# Nanobody substitutions at the ClpS interface

The target is the ATP-dependent Clp protease adaptor protein ClpS, from Bacteroidota.

Target sequence: MNTPHIHIYAAVKPEEEHDVDVLTDVQQPWSLIVWNDEVNTFDWVIETLVDVCGHSEEQAEQCALMIHFKGKYAVKNGDYDTLKPMCDAITERGIGATVETVADK

Starting nanobody, numbered sequentially along the chain: EVQLVESGGGLVQPGGSLTLSCAASGSTSGILAMAWYRQAPGKKRELVAGISSRGRPFYMDSVKGRFTISRDNAKNSVYLQMNSLRAEDTAVYYCTAHHDDPSGRYWTDYWGQGTLVTVSS

Folding the sequences together gives this model.
Amino acid sequence: MNTPHIHIYAAVKPEEEHDVDVLTDVQQPWSLIVWNDEVNTFDWVIETLVDVCGHSEEQAEQCALMIHFKGKYAVKNGDYDTLKPMCDAITERGIGATVETVADK
Amino acid sequence: EVQLVESGGGLVQPGGSLTLSCAASGSTSGILAMAWYRQAPGKKRELVAGISSRGRPFYMDSVKGRFTISRDNAKNSVYLQMNSLRAEDTAVYYCTAHHDDPSGRYWTDYWGQGTLVTVSS
């Protein structure tokens, strides 16, 4: 059970409503991953997540903890066009970040 | 500089309970979070649970619901209450502290020496 659900365009269109459900699943394929490093402080990471991603201070603190202790963490999921500007803003602040498919969990 | 001392490890039967302690001394005002890792023989060290200086805990899925982490700010200590212990919980448990010194513009993790937990009949 290691294969993601790949129903997007392989889904058969027997009637009319199937494509709507498949498209809804496609709208969740991306994660904004923030990576731990040896330079950036907890406070800087927290401030960045509040400012860039709109997280509450509590959410940002949880993310910062997970980033540090696990080495990386998915701080937000969404479509690519929403996440990419956030990723760029984070990396411009000197924090490592990538936008990756959700299937890369 | 921070020194961490773990205690509370020992031998316990499956289904039993233990409380681990980690006492911090030294420059403790810079500690932003503390966590427990464990390492079983022949395996990689793995994260177990942690807690921020504000008291917000987190748990890995393998221990969620069985382990509880807490802190006592007056004693600069964190505690890991381990319940419903299983053979796979056998490991050396290490306390770590994430220290974020503003004057240094970087972070440092400090580690204890470890305390052994053995879950066996």
């Amino acid at each position: 059970m290691n294969t993601p659900h790949i129903h997007i365009y392989a889904a058969v269109k027997p009637e009319e409503e199937h494509d709507v459900d498949v498209l809804t699943d496609v709208q969740q394929p991306w994660s904004l991953i923030v990576w731990n490093d040896e330079v950036n402080t907890f406070d800087w990471v927290i401030e960045t997540l509040v400012d860039v991603c709109g997280h509450s201070e509590e959410q940002a603190e949880q993310c910062a903890l997970m980033i540090h202790f696990k080495g990386k963490y998915a701080v937000k999921n969404g479509d690519y066009d929403t996440l990419k500007p956030m990723c760029d803003a984070i990396t411009e602040r000197g924090i490592g970040a990538t936008v990756e498919t959700v299937a890369d969990k | 500089e921070v020194q961490l001392v773990e205690s509370g490890g020992g031998l316990v039967q499956p289904g039993g309970s233990l409380t681990l302690s980690c006492a911090a001394s030294g420059s403790t005002s810079g500690i932003l979070a503390m966590a427990w890792y464990r390492q079983a023989p022949g395996k990689k060290r793995e994260l177990v649970a942690g807690i921020s200086s504000r008291g917000r805990p987190f748990y890995m899925d393998s221990v969620k619901g069985r382990f509880t982490i807490s802190r006592d700010n007056a004693k600069n200590s964190v505690y890991l209450q381990m319940n419903s212990l299983r053979a796979e919980d056998t490991a050396v448990y290490y306390c770590t502290a994430h220290h974020d010194d503003p004057s240094g513009r970087y972070w440092t993790d400090y580690w204890g020496q470890g305390t052994l937990v053995t879950v066996s009949s």

Every structure and effect described here comes from a model's prediction of the interface, and none is measured.

## CDR2 and the target's helical face

What happens when F58→I replaces an aromatic ring in the binder's CDR2? Predicted affinity rises over the starting design. F58 lies against target L65, M66 and F69, whereas I58 keeps L65 and M66 and trades F69 for Q62. The backbone of binder P57 also gains a hydrogen bond to target Q62, and binder H98 comes into contact with F69. A smaller, branched side chain may let CDR2 settle closer to the helix while still covering its hydrophobic residues. This mutant becomes the parent, the design on which the next substitution is made and against which it is judged.

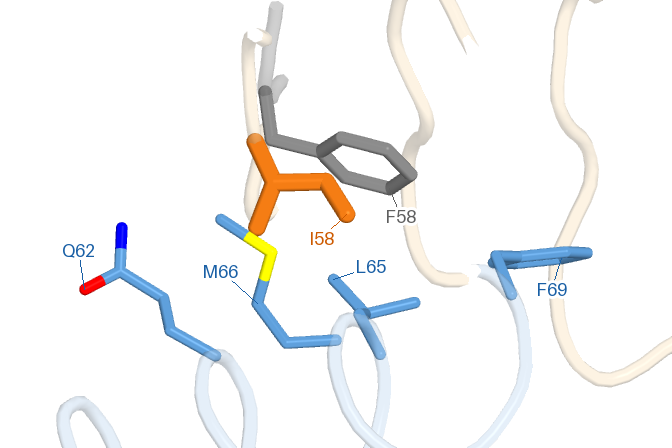
F58→I beside target Q62, L65, M66 and F69, with the old side chain in gray, the new one in orange and target residues in blue. Only one of the repeated predictions is pictured each time, with dashes for its possible hydrogen bonds; some don't hold up in repeat predictions, and the text doesn't count them.

How does the design respond to R56→I, which removes a charge from CDR2? It comes out ahead in the prediction. Binder R56 touches target E58, E61 and Q62 and forms salt bridges with the glutamates. I56 touches the same residues without pairing any charges. Exposed salt bridges often contribute little, because water competes for the charges and a flexible side chain must be held still, so a compact residue may cover this surface at lower cost. I56 is carried forward.

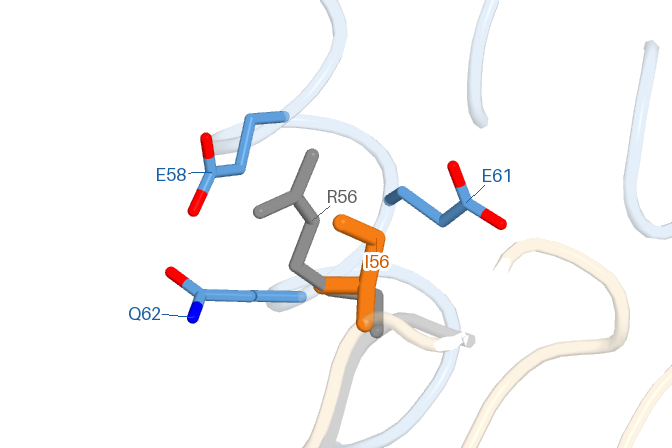
R56→I with target E58, E61 and Q62.

## CDR3 around target H68

What does H98→R do in the binder's CDR3? The predicted effect is positive. Like the histidine, R98 rests against target F42 and H68 and hydrogen bonds to H68, but it also bonds to the backbone of target N40. Binder D100 gains a hydrogen bond to the backbone of F42, while binder D109 loses some close contact with H68. Arginine's reach and its hydrogen bond donors plausibly help it link the target's loop and helical surfaces. R98 joins the parent.

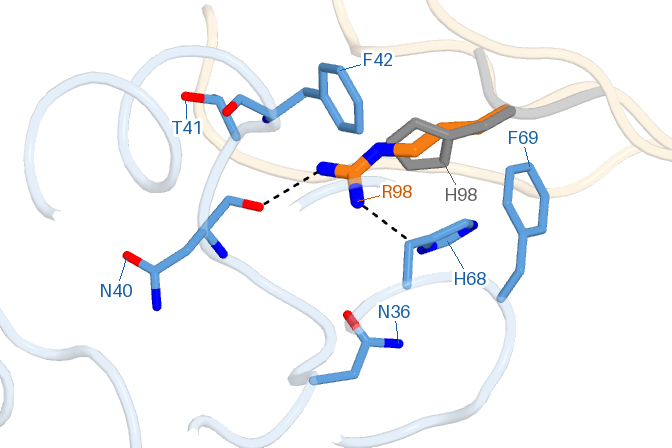
H98→R among target N36, N40, T41, F42, H68 and F69.

Does it matter if D109→Q turns a CDR3 acid into a neutral amide? Predicted affinity stays about level. Either side chain hydrogen bonds to target H68, which suggests that this histidine needs a polar partner more than a charged one. Binder T96 loses its contact with target F69 at no evident cost. The parent keeps D109.

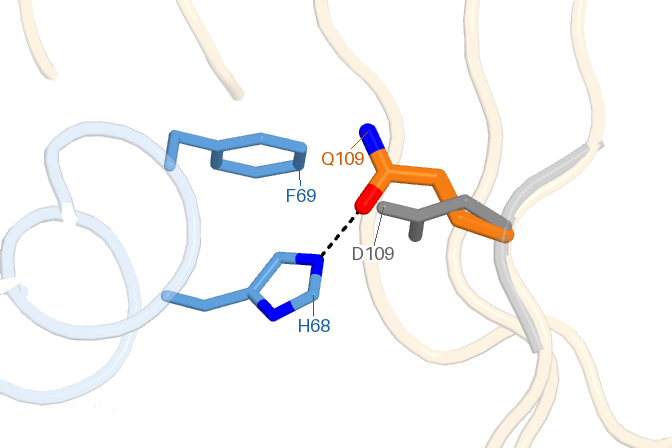
D109→Q near target H68 and F69, with the old binder superimposed on the new pose.

## CDR2 and the surroundings of target F69

What follows from S52→K, which puts a long, charged side chain into CDR2? The mutant is far less likely to bind, by the model. Binder S52 sits against target E61 and L65 and hydrogen bonds to E61. K52 gives up that bond and L65, meeting target F42 and forming a salt bridge with D43 instead. Its neighbours are disturbed too: binder R54 loses its salt bridges to target E57 and E61, and binder I56 loses touch with E61. Lysine is probably too long for this site, displacing the loop in a way its new salt bridge cannot repay. S52 stays.

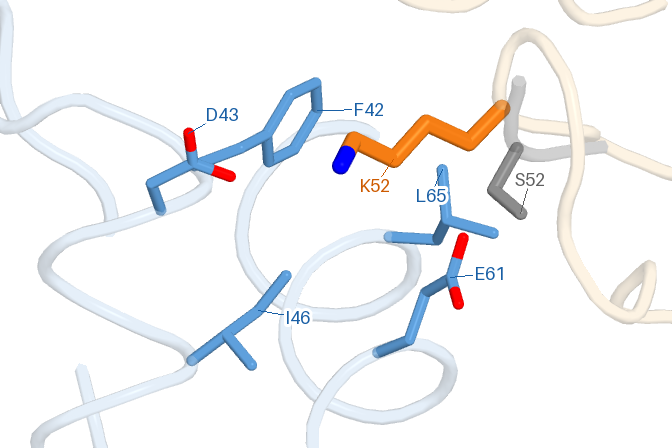
S52→K with target F42, D43, I46, E61 and L65.

How does trimming CDR2 by one carbon, with I56→V, affect the design? The prediction is essentially unchanged. Valine reaches target E58, E61 and Q62 just as isoleucine does, so a short branched side chain seems enough to cover this patch. The parent retains I56.

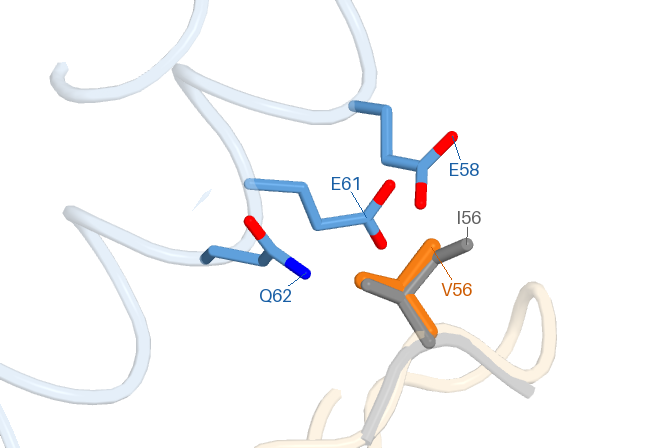
I56→V next to target E58, E61 and Q62.

What is the effect of R54→Q, also in CDR2? The mutant comes out about even with the parent in the prediction. Binder R54 forms salt bridges with target E57 and E61, while Q54 simply lies against E61. As at position 56, an acidic stretch of the target does not appear to demand a positive partner. R54 remains in place.

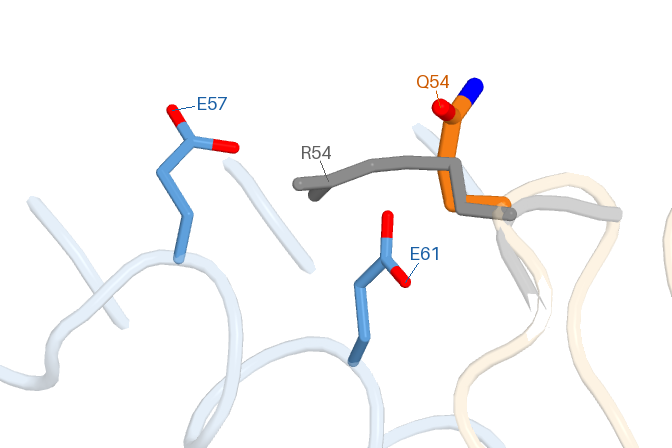
R54→Q with target E57 and E61.

Does T96→I, at the base of CDR3, change anything? The predicted effect is neutral. Both residues contact target F69. Isoleucine is branched like threonine but larger and without a hydroxyl, and its added hydrophobic surface finds no new partner on the target. The parent continues with T96.

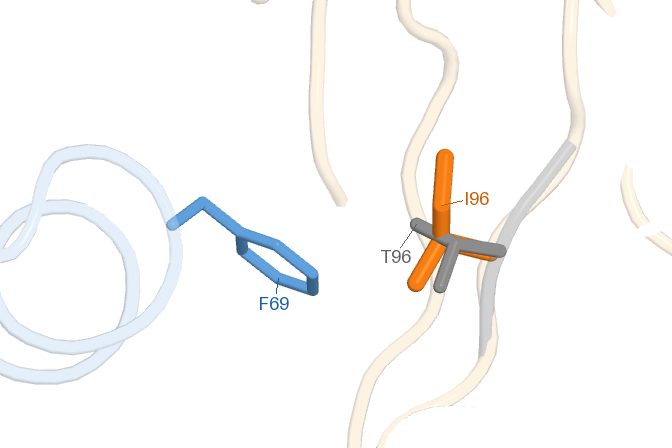
T96→I beside target F69.

What about A35→I, which enlarges a side chain in CDR1? Predicted affinity falls sharply. Position 35 contacts target F69 before and after, but other contacts disappear: binder L47 with target K70, binder T96 with F69, and the salt bridge from binder R54 to target E57. A likely reading is that alanine leaves room for the F69 ring to nestle among the binder's side chains, and that isoleucine fills this room and pushes the surfaces apart. A35 is kept.

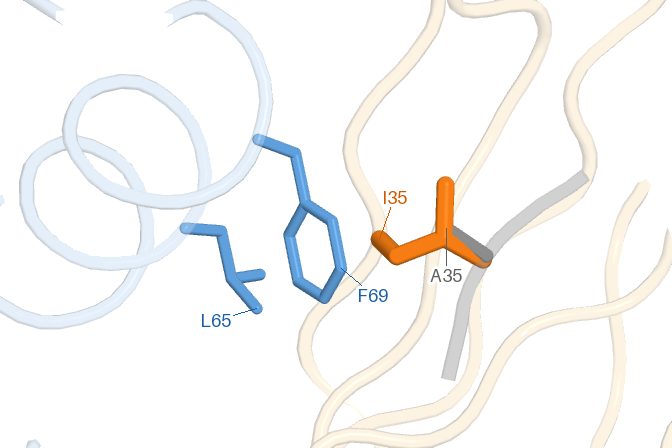
A35→I with target L65 and F69.

How does a short amide fare in CDR2, in S52→N? By the model, the mutant is about as likely to bind as the parent. N52 stays against target L65 but loses serine's contact and hydrogen bond with E61, and binder D100 loses its bond to the backbone of target F42. Because these losses are tolerated, the missing E61 bond is unlikely to explain the lysine result by itself. Length or charge is the more probable cause there. The parent still carries S52.

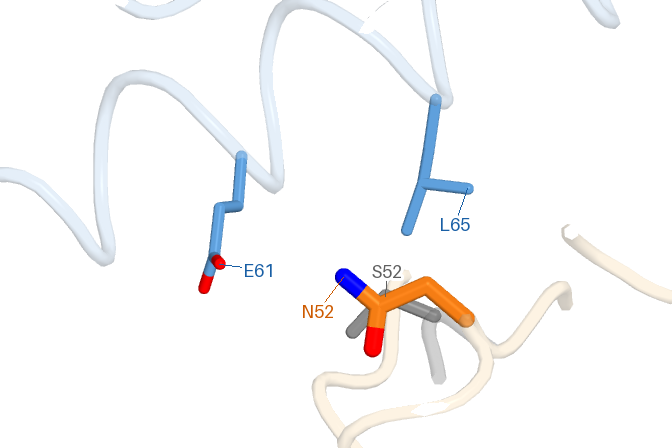
S52→N near target E61 and L65.

What happens when A33→G removes a methyl group from CDR1? Predicted affinity holds roughly steady. Binder A33 contacts target F69, whereas glycine only grazes F42, L65 and F69. Binder S52 and I56 also lose close contact with target E61. The methyl group seems to contribute little, or the extra room may offset its loss. The substitution is not carried forward.

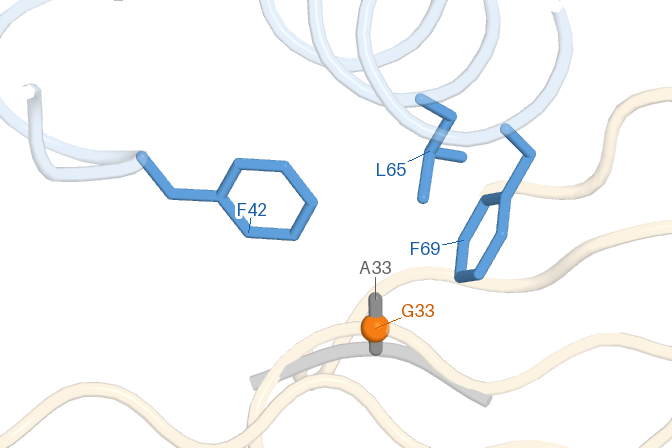
A33→G with target F42, L65 and F69.

## CDR3 and CDR1 near the target's loop and F42

What comes of W107→L, an aromatic-to-aliphatic change in CDR3? The mutant comes out behind in the prediction. Binder W107 lies along target D37, E38 and H68 and hydrogen bonds to the backbone of D37. Leucine retains only the contact with E38. Its side chain has neither a flat ring nor a hydrogen bond donor, so it probably suits this polar loop less well. W107 stays in the parent.

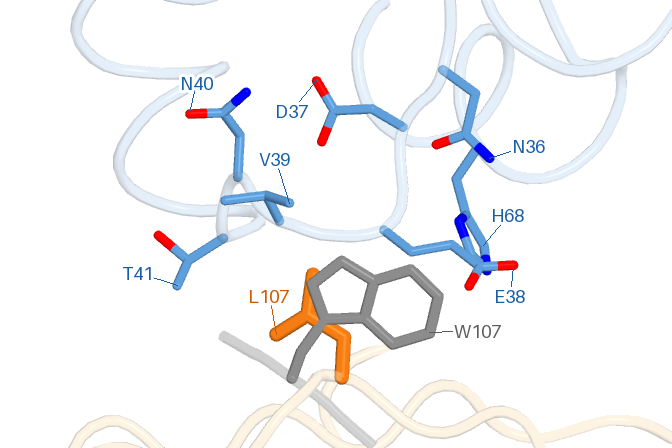
W107→L beside target residues N36 to T41 and H68.

How does L32→V, which shortens a CDR1 side chain, play out? The design is more likely to bind, by the model. Binder L32 only brushes target F42 in the parent, while V32 sits firmly against the ring. Binder S52 also gains contact with F42, and binder R54 exchanges its salt bridge with target E57 for one with D43. Valine branches closer to the backbone, which may allow CDR1 and CDR2 to fit more snugly around F42. This mutant is the new parent.

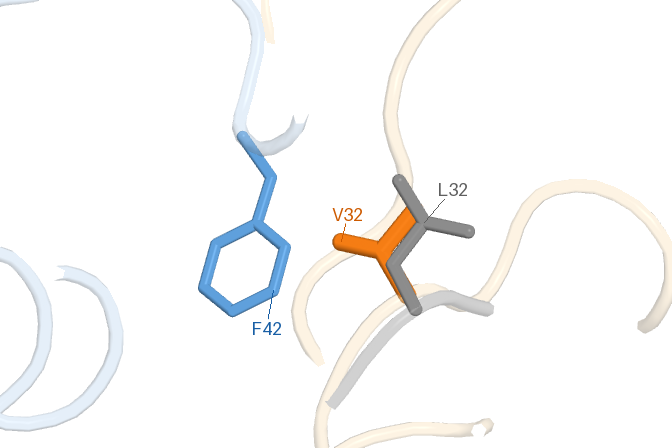
L32→V with target F42.

Does adding a negative charge to CDR3 with T108→E make a difference? The model predicts no appreciable change. Neither residue makes a lasting contact with the target, so the new charge seems to have little to act on, even though it sits next to binder W107. T108 is retained.

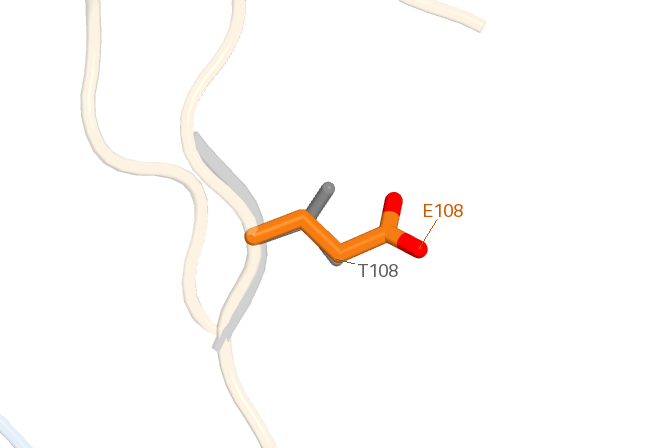
T108→E, with no target residue close enough to be drawn.

What does M34→V do in CDR1? It leaves predicted affinity about where it was. Methionine and valine each make only glancing contact with target F69. In nanobodies this side chain usually points into the domain's own core, which would fit its small influence on the interface. The parent keeps M34.

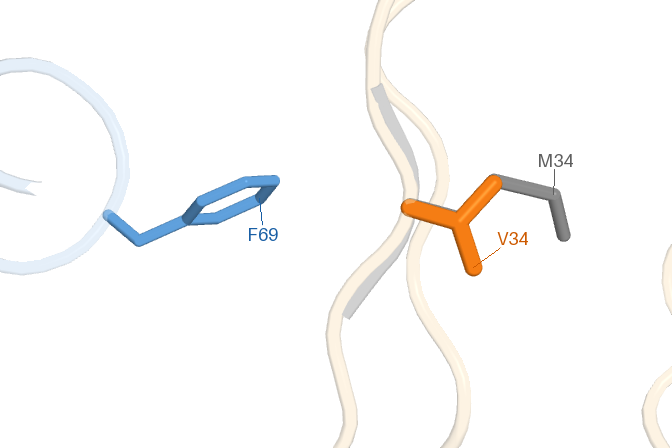
M34→V near target F69.

How does a smaller ring perform in CDR3, with W107→H? Mutant and parent come out roughly level in the prediction. H107 keeps the hydrogen bond to the backbone of target D37 and the contact with E38. It no longer lies against D37 or H68, but its own backbone gains a hydrogen bond to that of E38. Set beside the leucine mutant, this suggests that hydrogen bonding to the target's loop matters more here than bulk. W107 remains.

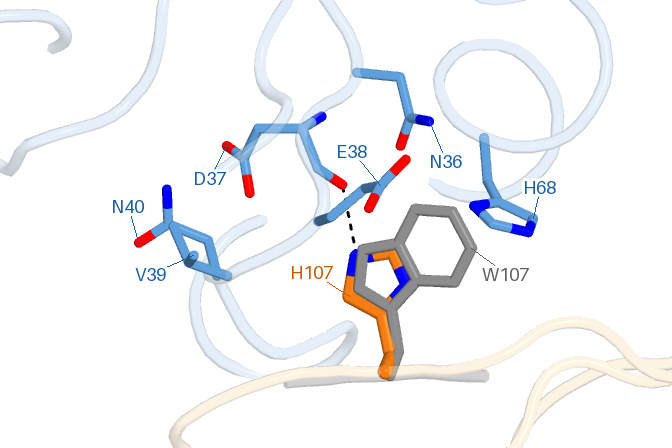
W107→H beside target residues N36 to N40 and H68.

What results when D100→E lengthens a CDR3 acid by one carbon? The predicted effect is negative. E100 preserves the hydrogen bond to the backbone of target F42 and adds contact with T41, but binder A33 and R98 both lose contact with F42. Making the same bond with a longer side chain may hold the target's ring away from the binder. Since S52→N loses this bond without a clear penalty, the fit around F42 may count for more than the bond does. D100 is kept.

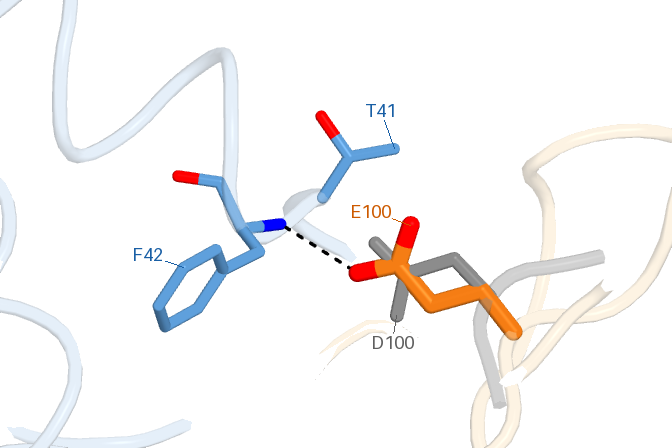
D100→E with target T41 and F42.

## The hydrophobic patch around target L65

What is the outcome of A33→I, which adds hydrophobic bulk to CDR1? Predicted affinity falls. Binder A33 touches target F42 and F69, and I33 reaches L65 and H68 as well. Elsewhere, binder I58 meets target F69, binder D100 meets target T41, and binder W107 gains a backbone hydrogen bond with target E38. However, binder Y37 loses its hydrogen bond to the backbone of F69, binder L47 leaves target K70, and I58 leaves target Q62. The extra bulk appears to lever the target away from the nanobody's framework, at a cost the new contacts do not cover. A33 stays.

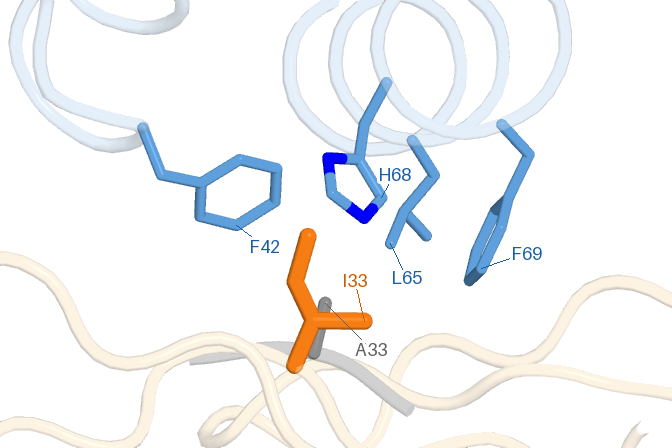
A33→I among target F42, L65, H68 and F69.

How does the design respond to I58→V in CDR2? It is about as likely to bind as the parent, by the model. Valine keeps isoleucine's contacts with target Q62, L65 and M66. This agrees with the idea that a compact, branched side chain fits this stretch of helix better than the original phenylalanine. I58 is retained.

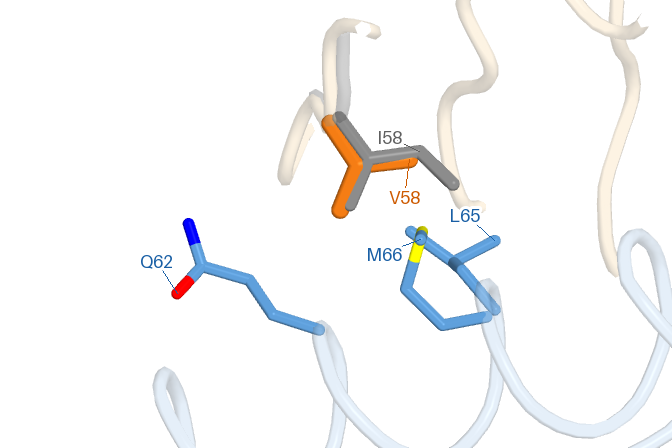
I58→V with target Q62, L65 and M66.

## The whole interface

The best design of the series combines L32→V, R56→I, F58→I and H98→R. It comes out far ahead of the starting nanobody in the prediction, and its interface is modelled with confidence.

Final sequence: EVQLVESGGGLVQPGGSLTLSCAASGSTSGIVAMAWYRQAPGKKRELVAGISSRGIPIYMDSVKGRFTISRDNAKNSVYLQMNSLRAEDTAVYYCTARHDDPSGRYWTDYWGQGTLVTVSS

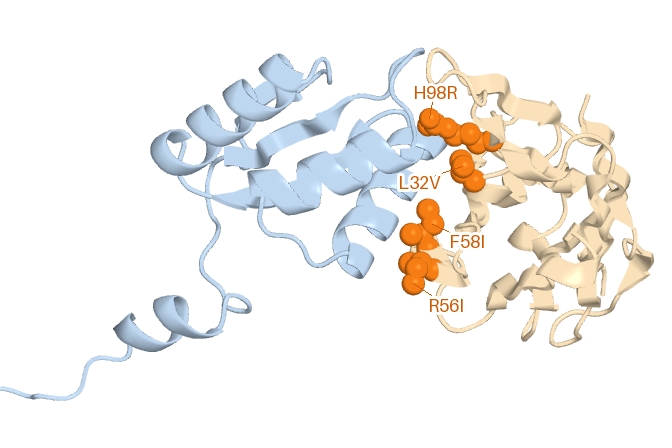
The final complex, with the target in pale blue, the binder in pale orange and the side chains that differ from the start as orange spheres.

The predictions favor a binder that leaves room for the target's F42 and F69 rings and fits closely around them. That means valine at binder position 32, alanine or glycine at 33, and alanine at 35. Framework residues Y37, L47 and M60 complete the surface facing target M66, F69 and K70, although no mutant tests them directly.

Along the target helix from E58 to M66, the model prefers isoleucine or valine at binder positions 56 and 58, and a small polar residue, serine or asparagine, at 52. Despite the glutamates on this face, a positive charge appears dispensable at 54 and 56.

In CDR3, the predictions favor side chains that can hydrogen bond to the target's backbone and to its H68: arginine at 98, the short aspartate at 100, tryptophan or histidine at 107, and aspartate or glutamine at 109. Binder positions 34, 96 and 108 tolerate the substitutions tried.

The substitutions most worth avoiding are isoleucine at 35 and lysine at 52, followed by isoleucine at 33, glutamate at 100 and leucine at 107. Most of these enlarge a side chain and cost its neighbours their contacts, so against this target the predictions favor a close fit over added bulk.